Student: The target is a threonyl/alanyl tRNA synthetase SAD domain-containing protein from Parabasalia, possibly just one domain of it: MSHKNYDPPMHTTEHILNRTMDNIFKCGRSIGTHLEKKKSKCDYPLNRDLTPEEKKLIENTVNGVLAKNLEVKAIFLPPAEAAKLVDISKLPEGATDADIRIIQIGDYDNCACIGPHVAKTGDIKGRFKITSTSLEQNGICRIRWTCK

The starting binder is this nanobody: QVQLVESGGGLVQAGDSLRLSCAASGRTDNIGAMAWFRQAPGKEREFVAAIILVEEKTYYADSVRGRFTISKDNAKNTVNLRMNSLKSEDTAIYYCAAIDYGYRFSFRPQDEYDYWGQGTQVTVSS

Predicted structure:
Amino acid sequence: MSHKNYDPPMHTTEHILNRTMDNIFKCGRSIGTHLEKKKSKCDYPLNRDLTPEEKKLIENTVNGVLAKNLEVKAIFLPPAEAAKLVDISKLPEGATDADIRIIQIGDYDNCACIGPHVAKTGDIKGRFKITSTSLEQNGICRIRWTCK
Amino acid sequence: QVQLVESGGGLVQAGDSLRLSCAASGRTDNIGAMAWFRQAPGKEREFVAAIILVEEKTYYADSVRGRFTISKDNAKNTVNLRMNSLKSEDTAIYYCAAIDYGYRFSFRPQDEYDYWGQGTQVTVSS
Repeated sequence: MSHKNYDPPMHTTEHILNRTMDNIFKCGRSIGTHLEKKKSKCDYPLNRDLTPEEKKLIENTVNGVLAKNLEVKAIFLPPAEAAKLVDISKLPEGATDADIRIIQIGDYDNCACIGPHVAKTGDIKGRFKITSTSLEQNGICRIRWTCK
Repeated sequence: QVQLVESGGGLVQAGDSLRLSCAASGRTDNIGAMAWFRQAPGKEREFVAAIILVEEKTYYADSVRGRFTISKDNAKNTVNLRMNSLKSEDTAIYYCAAIDYGYRFSFRPQDEYDYWGQGTQVTVSS
């Protein structure tokens, strides 16, 4: 059986992109993500495409965060503590008695998430680049990107 | 598509030990966590144990803590449940389940799990 792990640099970069998109547009995190070693995509319900200026802002912001060499760590918190860091409104009823796994990227992002990450954002050897964007059906803005 | 196949069930006496295995096949590259659930006759399916595969962080239902151990075997692409000191109330169909990588808040609710096996029967006689 073949087993391939998520590419940690791309996964960590995806979290940074999500926070960046939410900061700029208040659109939340990607609702459709595909991560590959050489290219990836994320989907956001923006109901429009991005302008060239917006693409540059996103690229500069994400690369700026990567360059800060932020620590990336998994922490486990009870729901009451986790609610201070992430939106736990989607927790199923009766599922409040176990720790929530949160990936922290310095003081920039917190996300309840499963998957591998780099130890520090400076370990990511590439530069984040948006290769294309498009407005898909149903108002989804698709961002295709690399981090080479 | 991920396929999960449980094995190791059977009939045992109270106090015995038993080891269940769950083999994952198909597109397993992005499985983030695996778990065991069980369903006794006339009861709702309940959480037994889970493991987050990267950190090997484990979670147990109170009813099995200290008696059951969940672990992974990377060489065989399997997750195991070693069940010690079995009791008649452990009688159930045991199901393996798995979650893809992604945004996840909890590992106990069955609705969090993307993939399910067909189950293996464990019967503990007194």

How does it sit?

Tutor: Numbering each chain sequentially, CDR3 residues G102 and R104 pair backbone to backbone with target I114 and A112, while binder Y101 and F105 pack on either side. CDR2 covers target F76 and R101, with binder E55 forming a salt bridge to the latter. Every structure and binding effect we discuss comes from computation, not experiment. Each mutant is compared with the template, our best design so far.

Student: Binder F107 rests on target I114, and binder E112 grazes target P92. True or false: F to S at position 107 with E to I at position 112 would favor binding.

Tutor: False; the pair is predicted to disfavor binding, and the mutant has no reliable placement. Serine may leave I114 poorly covered, though either mutation could be responsible.

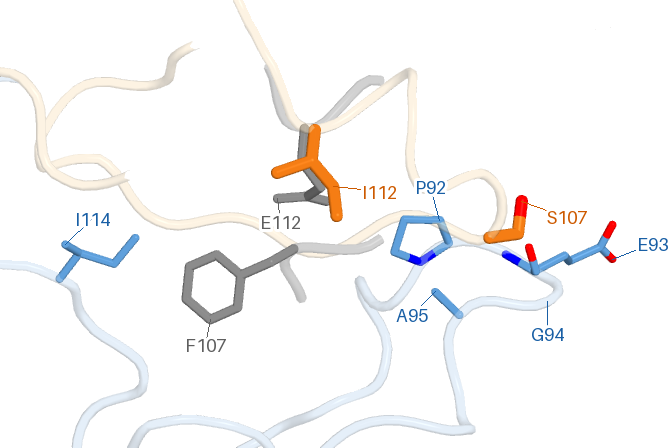
F to S at position 107 and E to I at position 112, overlaid on the template's pose near target P92 and I114, with old side chains gray, new ones orange and target residues blue. The close-ups each come from a single predicted structure, whose polar contacts are dashed; the text follows the consensus of the predictions, so the two can differ.

Student: Binder Y103 hydrogen-bonds to target E14 and N18 and lies against C111 and C113. Would Y to W at position 103 be a step backward?

Tutor: Yes, predicted binding worsens. The new contacts are uncertain, but tryptophan may be too bulky here, and it lacks tyrosine's hydroxyl.

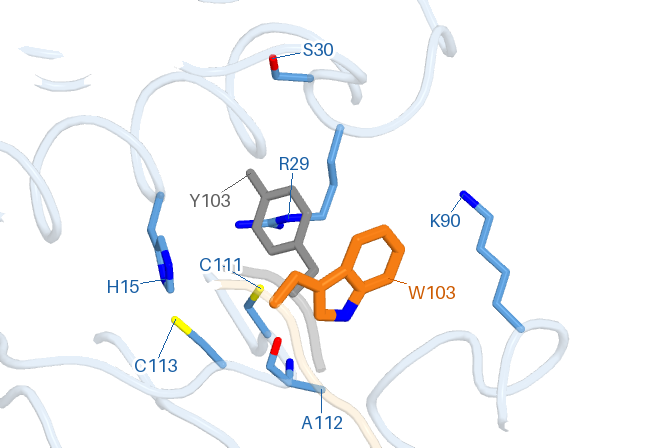
Y to W at position 103, near target R29, C111 and C113.

Student: Binder I52 touches target F76 and R101. Is I to L at position 52 a gain-of-affinity mutation?

Tutor: No, predicted affinity is about unchanged, so the template stays. Leucine keeps only the F76 contact, but a similar hydrophobic side chain apparently suffices.

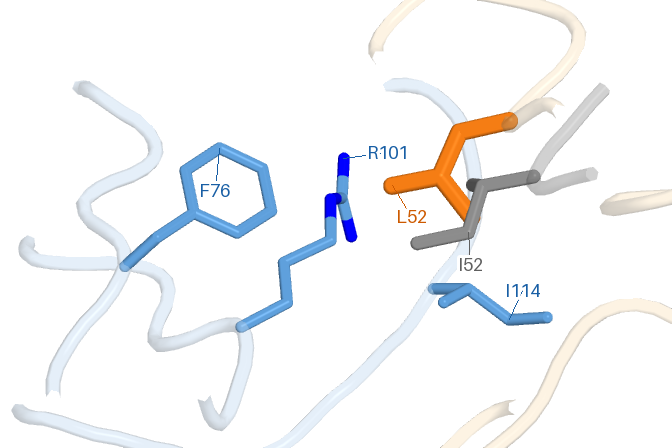
I to L at position 52, near target F76, R101 and I114.

Student: Binder G102 pairs with target I114, beside Y103 on the target's cysteines. Does G to D at position 102 with Y to D at position 103 weaken or strengthen the association?

Tutor: It weakens it in the model, and no convincing arrangement emerges. Losing glycine may disturb the backbone pairing, or adjacent carboxylates may be costly to bury.

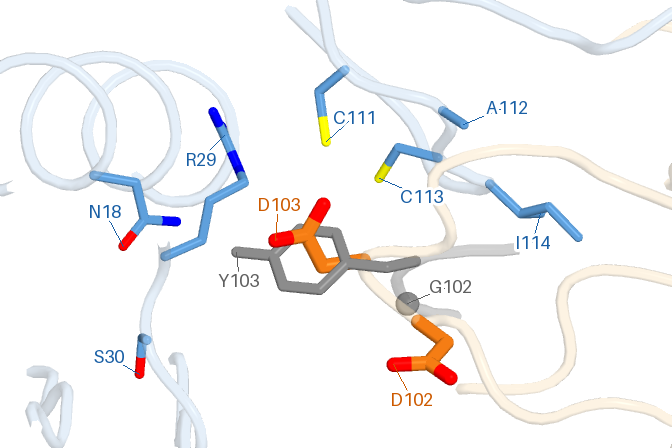
G to D at position 102 and Y to D at position 103, overlaid on the template's pose near target R29, C111 and I114.

Student: Binder F105 leans on target L91 and A112, near G102's backbone bond. What is the expected outcome of G to M at position 102 with F to I at position 105?

Tutor: Binding is likely impaired, with the geometry unresolved. Methionine may not fit where glycine approaches the target strand, but the two effects cannot be separated.

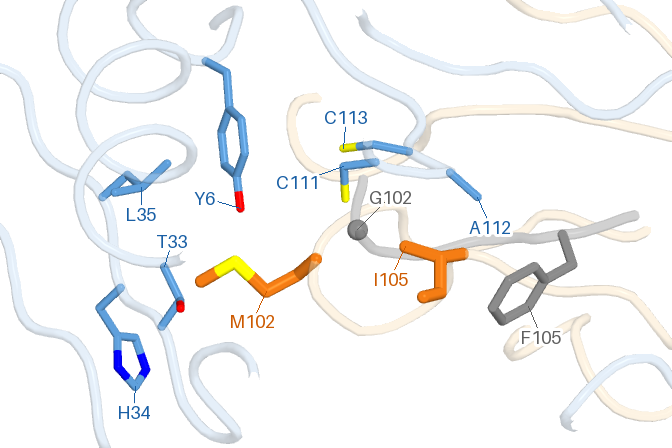
G to M at position 102 and F to I at position 105, overlaid on the template's pose near target Y6, L35 and A112.

Student: Binder G32 just brushes target I114, while binder Y101 covers target Y6, I114, G115 and P116. Is G to Y at position 32 with Y to V at position 101 predicted to give stronger binding?

Tutor: No, this mutant appears to bind far more weakly, and its placement is doubtful. Valine probably cannot span that patch, and the added tyrosine could crowd the interface.

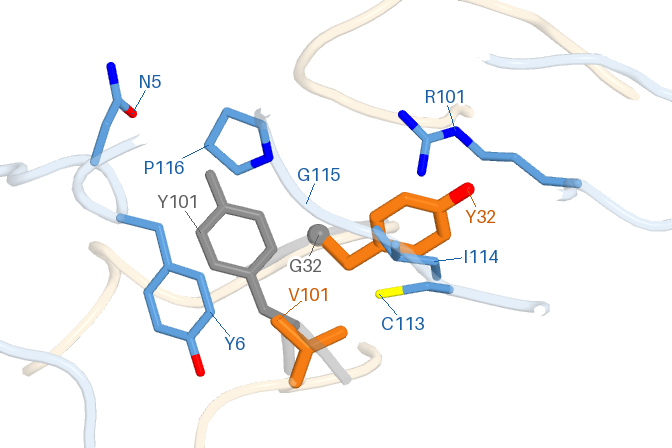
G to Y at position 32 and Y to V at position 101, overlaid on the template's pose near target Y6, I114 and P116.

Student: Binder K57 lies against target F76. True or false: K to Y at position 57 would favor binding.

Tutor: True, by prediction, and this becomes the template. Y57 still touches F76 and adds packing and a hydrogen bond with target D99, so both ring and hydroxyl seem useful. Elsewhere, binder E55 now reaches target A74, and binder F105 reaches target D87.

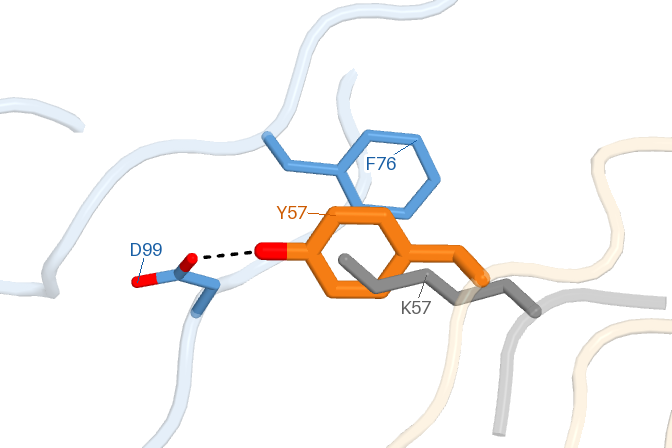
K to Y at position 57, near target F76 and D99.

Student: Binder E55 now touches target A74, F76 and R101, its salt-bridge partner. Would E to W at position 55 be a step backward?

Tutor: Yes, computed binding worsens sharply, leaving no trustworthy complex. Tryptophan cannot balance the arginine's charge and may also be too large.

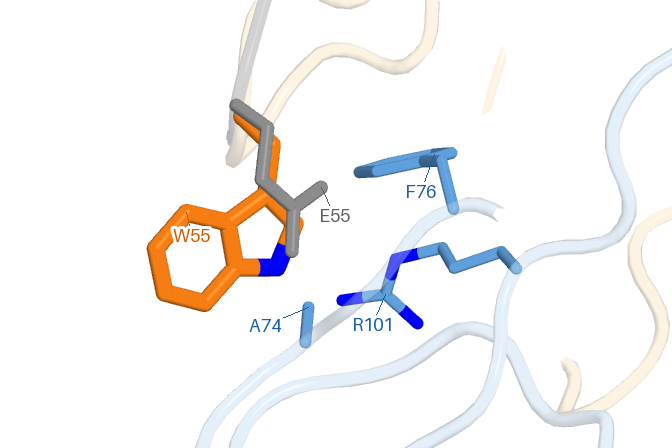
E to W at position 55, overlaid on the template's pose near target A74, F76 and R101.

Student: Binder Y57 contacts target F76 and hydrogen-bonds to D99. Does Y to W at position 57 gain affinity?

Tutor: No, it greatly reduces predicted affinity. Where tryptophan settles is unclear, but its larger ring and differently placed donor probably cannot reproduce tyrosine's fit.

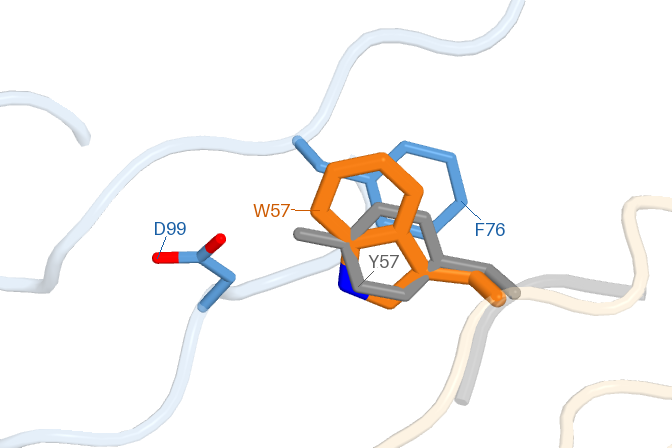
Y to W at position 57, near target F76 and D99.

Student: Binder I52 and Y57 share target F76 and also touch target R101 and D99, respectively. Does I to R at position 52 with Y to K at position 57 weaken or strengthen the association?

Tutor: It weakens the modelled association severely, with no dependable structure. Restoring lysine gives up the tyrosine's contacts, and arginine may add repulsion from target R101.

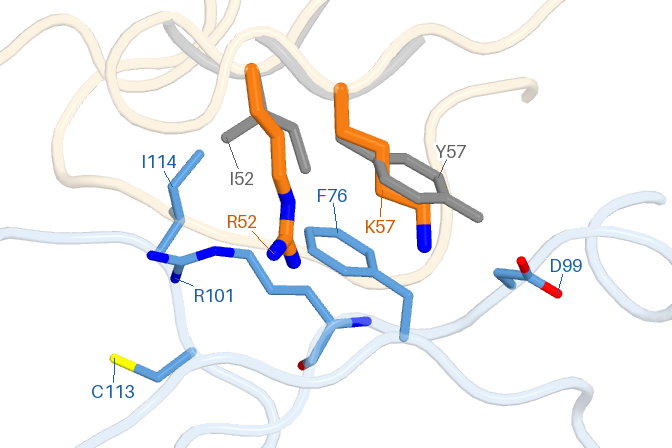
I to R at position 52 and Y to K at position 57, overlaid on the template's pose near target F76, D99 and R101.

Student: What is expected from I to R at position 52 alone, replacing the isoleucine against target F76 and R101?

Tutor: Binding is likely much impaired, again without a clear placement. Arginine is therefore enough to do the damage even with Y57 present, plausibly by putting a long, positive side chain in a hydrophobic spot beside another arginine.

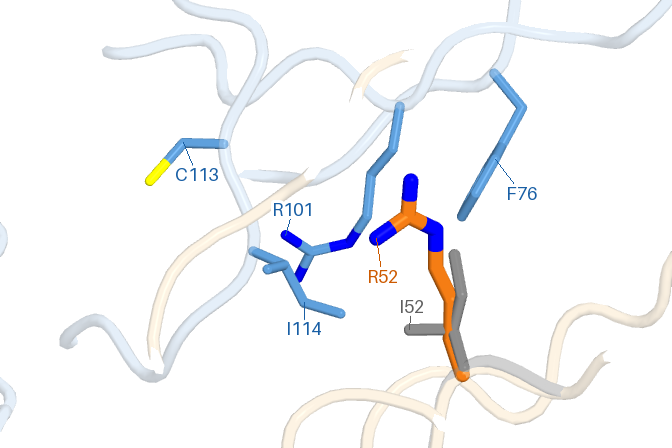
I to R at position 52, overlaid on the template's pose near target F76, R101 and I114.

Student: In the template, V54 has no consistent target contact, and P109 only skims target P92. Is V to I at position 54 with P to V at position 109 predicted to give stronger binding?

Tutor: Yes, it appears stronger, and both mutations enter the template. I54 reaches target G115 and P116, and V109 settles against P92, although binder E55 loses target A74. Both seem to fill hydrophobic gaps, so neither gets sole credit.

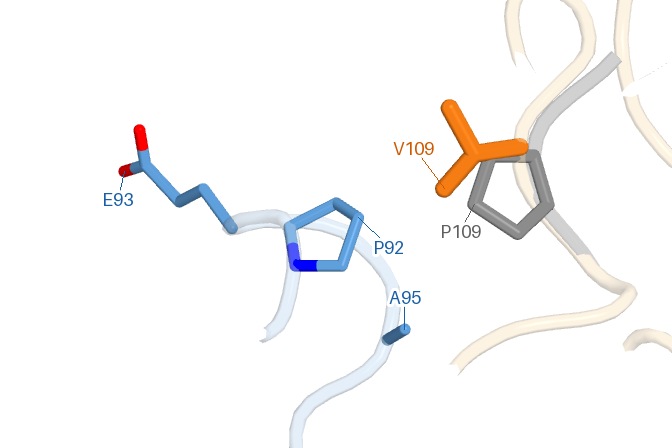
P to V at position 109, near target P92, E93 and A95.

Student: Binder G102 still bonds to the backbone of target I114, and binder E112 scarcely meets target P92. True or false: G to E at position 102 with E to R at position 112 would favor binding.

Tutor: False; it is predicted to disfavor binding strongly, and the contacts cannot be trusted. This again suggests little room at position 102, though the charge reversal at 112 could contribute.

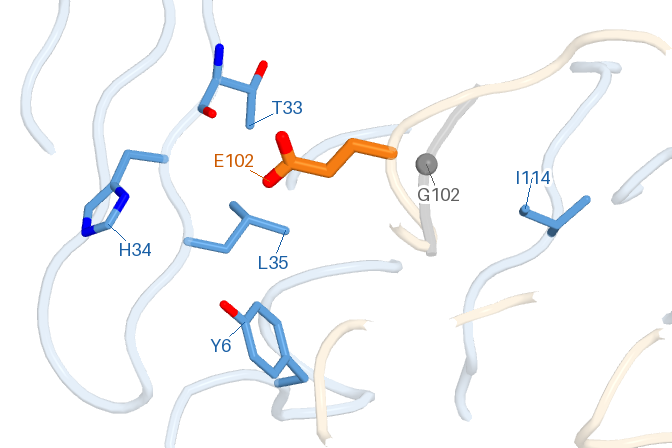
G to E at position 102, near target Y6, L35 and I114.

Student: Binder F107 still rests on target I114. Would F to M at position 107 be a step backward?

Tutor: No, it is a predicted step forward, and the template takes it. Methionine touches the same residue, so the contacts alone do not explain the gain. Its flexible chain may fit I114 more closely.

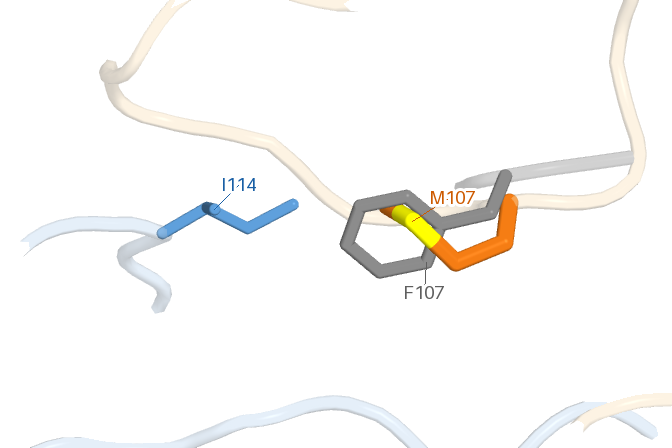
F to M at position 107, beside target I114.

Student: Binder I54 and Y101 both touch target G115 and P116, and Y101 also covers target Y6 and I114. Does I to T at position 54 with Y to R at position 101 gain affinity?

Tutor: No, it reduces computed affinity. T54 keeps P116 and hydrogen-bonds to target R101, which loses its packing with binder E55. The binder's new arginine turns toward target H11, L35 and D7, forming a salt bridge with D7. These polar gains apparently do not repay the lost packing.

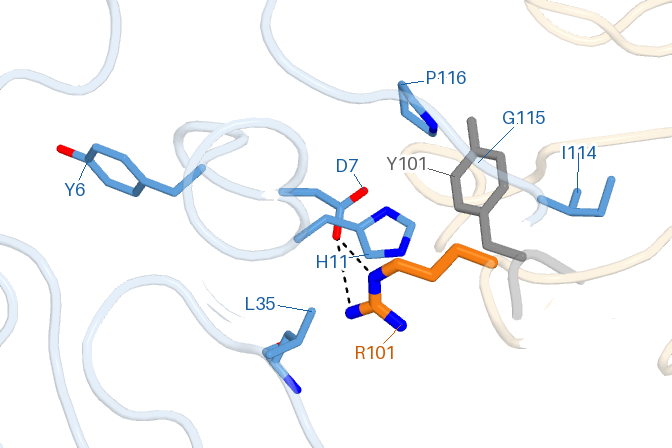
Y to R at position 101, near target Y6, D7, H11 and L35.

Student: Binder Y103 hydrogen-bonds to target E14 and N18 and touches C111, while binder F105 meets target L91 and A112. Does Y to E at position 103 with F to V at position 105 weaken or strengthen the association?

Tutor: It strengthens it in the model, and both mutations join the template. E103 keeps C111 and trades the hydrogen bonds for a salt bridge with target R29. V105 nestles among target I88, L91 and I100. The charge pairing, the aliphatic fit or both may account for the gain.

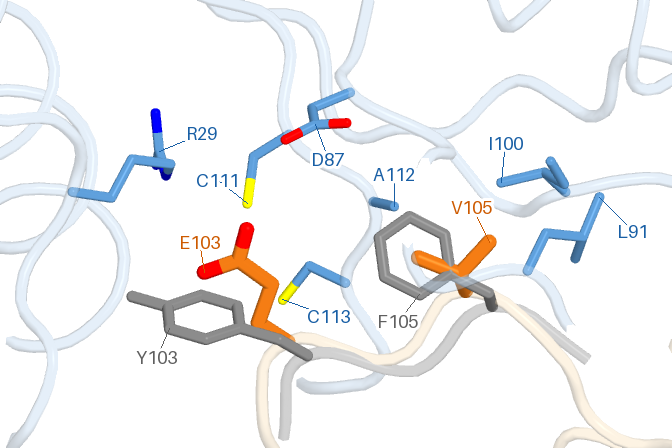
Y to E at position 103 and F to V at position 105, near target R29, L91, I100 and C111.

Student: Binder Y101 covers target Y6 and I114 through P116, and binder S106 lightly brushes target L91 and P92. What is expected from Y to F at position 101 with S to D at position 106?

Tutor: Binding is likely far poorer. F101 keeps the same partners, and D106 presses against L91. Binder R27 loses a hydrogen bond to target H3, though binder D62 also escapes the like charge of target D97. A carboxylate against leucine could be costly, but so could the missing hydroxyl.

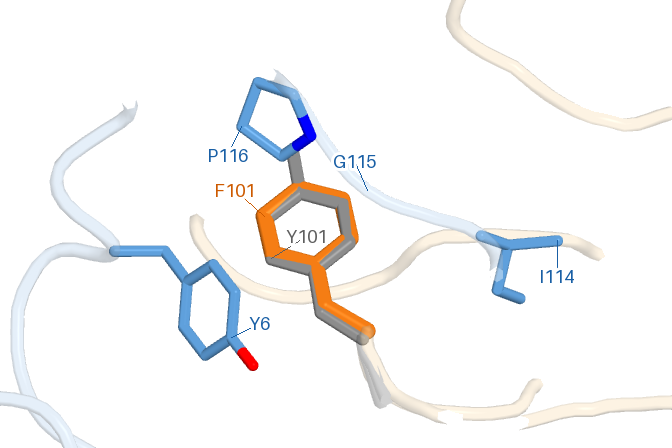
Y to F at position 101, near target Y6, I114, G115 and P116.

Student: With binder Y101 on that same patch, is Y to Q at position 101 predicted to give stronger binding?

Tutor: No, it appears weaker. Glutamine reaches the same residues, while binder N30 gains contact with target Y6 and binder R27 loses its bond to target H3. A slim polar chain probably covers this surface less well than a ring.

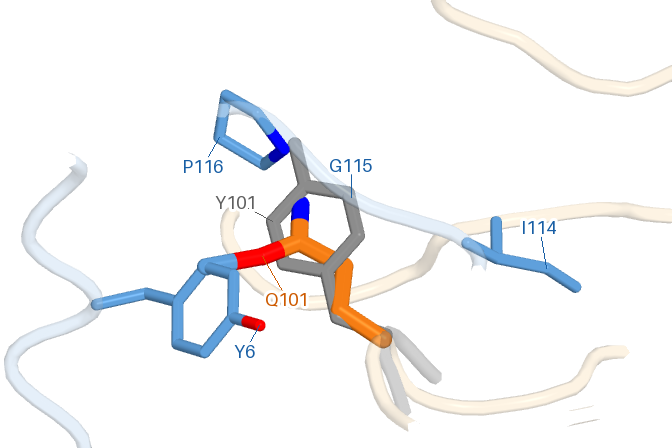
Y to Q at position 101, near target Y6, I114, G115 and P116.

Student: Which design is best overall?

Tutor: The current template, carrying I54, Y57, E103, V105, M107 and V109. It is predicted to bind far better than the start, with a confidently modelled interface: QVQLVESGGGLVQAGDSLRLSCAASGRTDNIGAMAWFRQAPGKEREFVAAIILIEEYTYYADSVRGRFTISKDNAKNTVNLRMNSLKSEDTAIYYCAAIDYGERVSMRVQDEYDYWGQGTQVTVSS

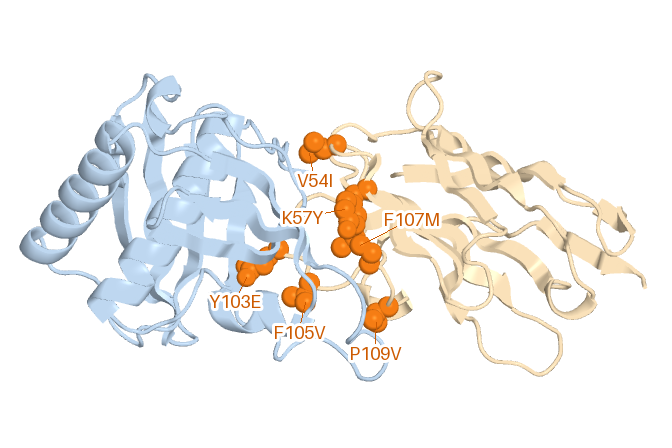
The whole final complex, with the target pale blue, the binder pale orange and side chains that differ from the start as orange spheres.

Student: So what does this target want from a binder?

Tutor: The predictions favor a CDR3 whose G102 and R104 pair with the backbone of target I114 and A112, surrounded by well-fitted packing. That means tyrosine at binder position 101 over target Y6 and P116, methionine at 107 on target I114, and valines at 105 and 109 against target L91 and P92. Glutamate at 103 complements target R29.

In CDR2, they favor isoleucine or leucine at 52 on target F76, isoleucine at 54 on target P116, glutamate at 55 for target R101, and tyrosine at 57 linking target F76 and D99. The choices at 54 and 109, like those at 103 and 105, are supported only as pairs.

They disfavor arginine at binder position 52, tryptophan at 55, 57 or 103, and giving up the tyrosine at 101. Replacing G102, or putting aspartate at 106 or serine at 107, also looks risky, although each of those comes with a second mutation.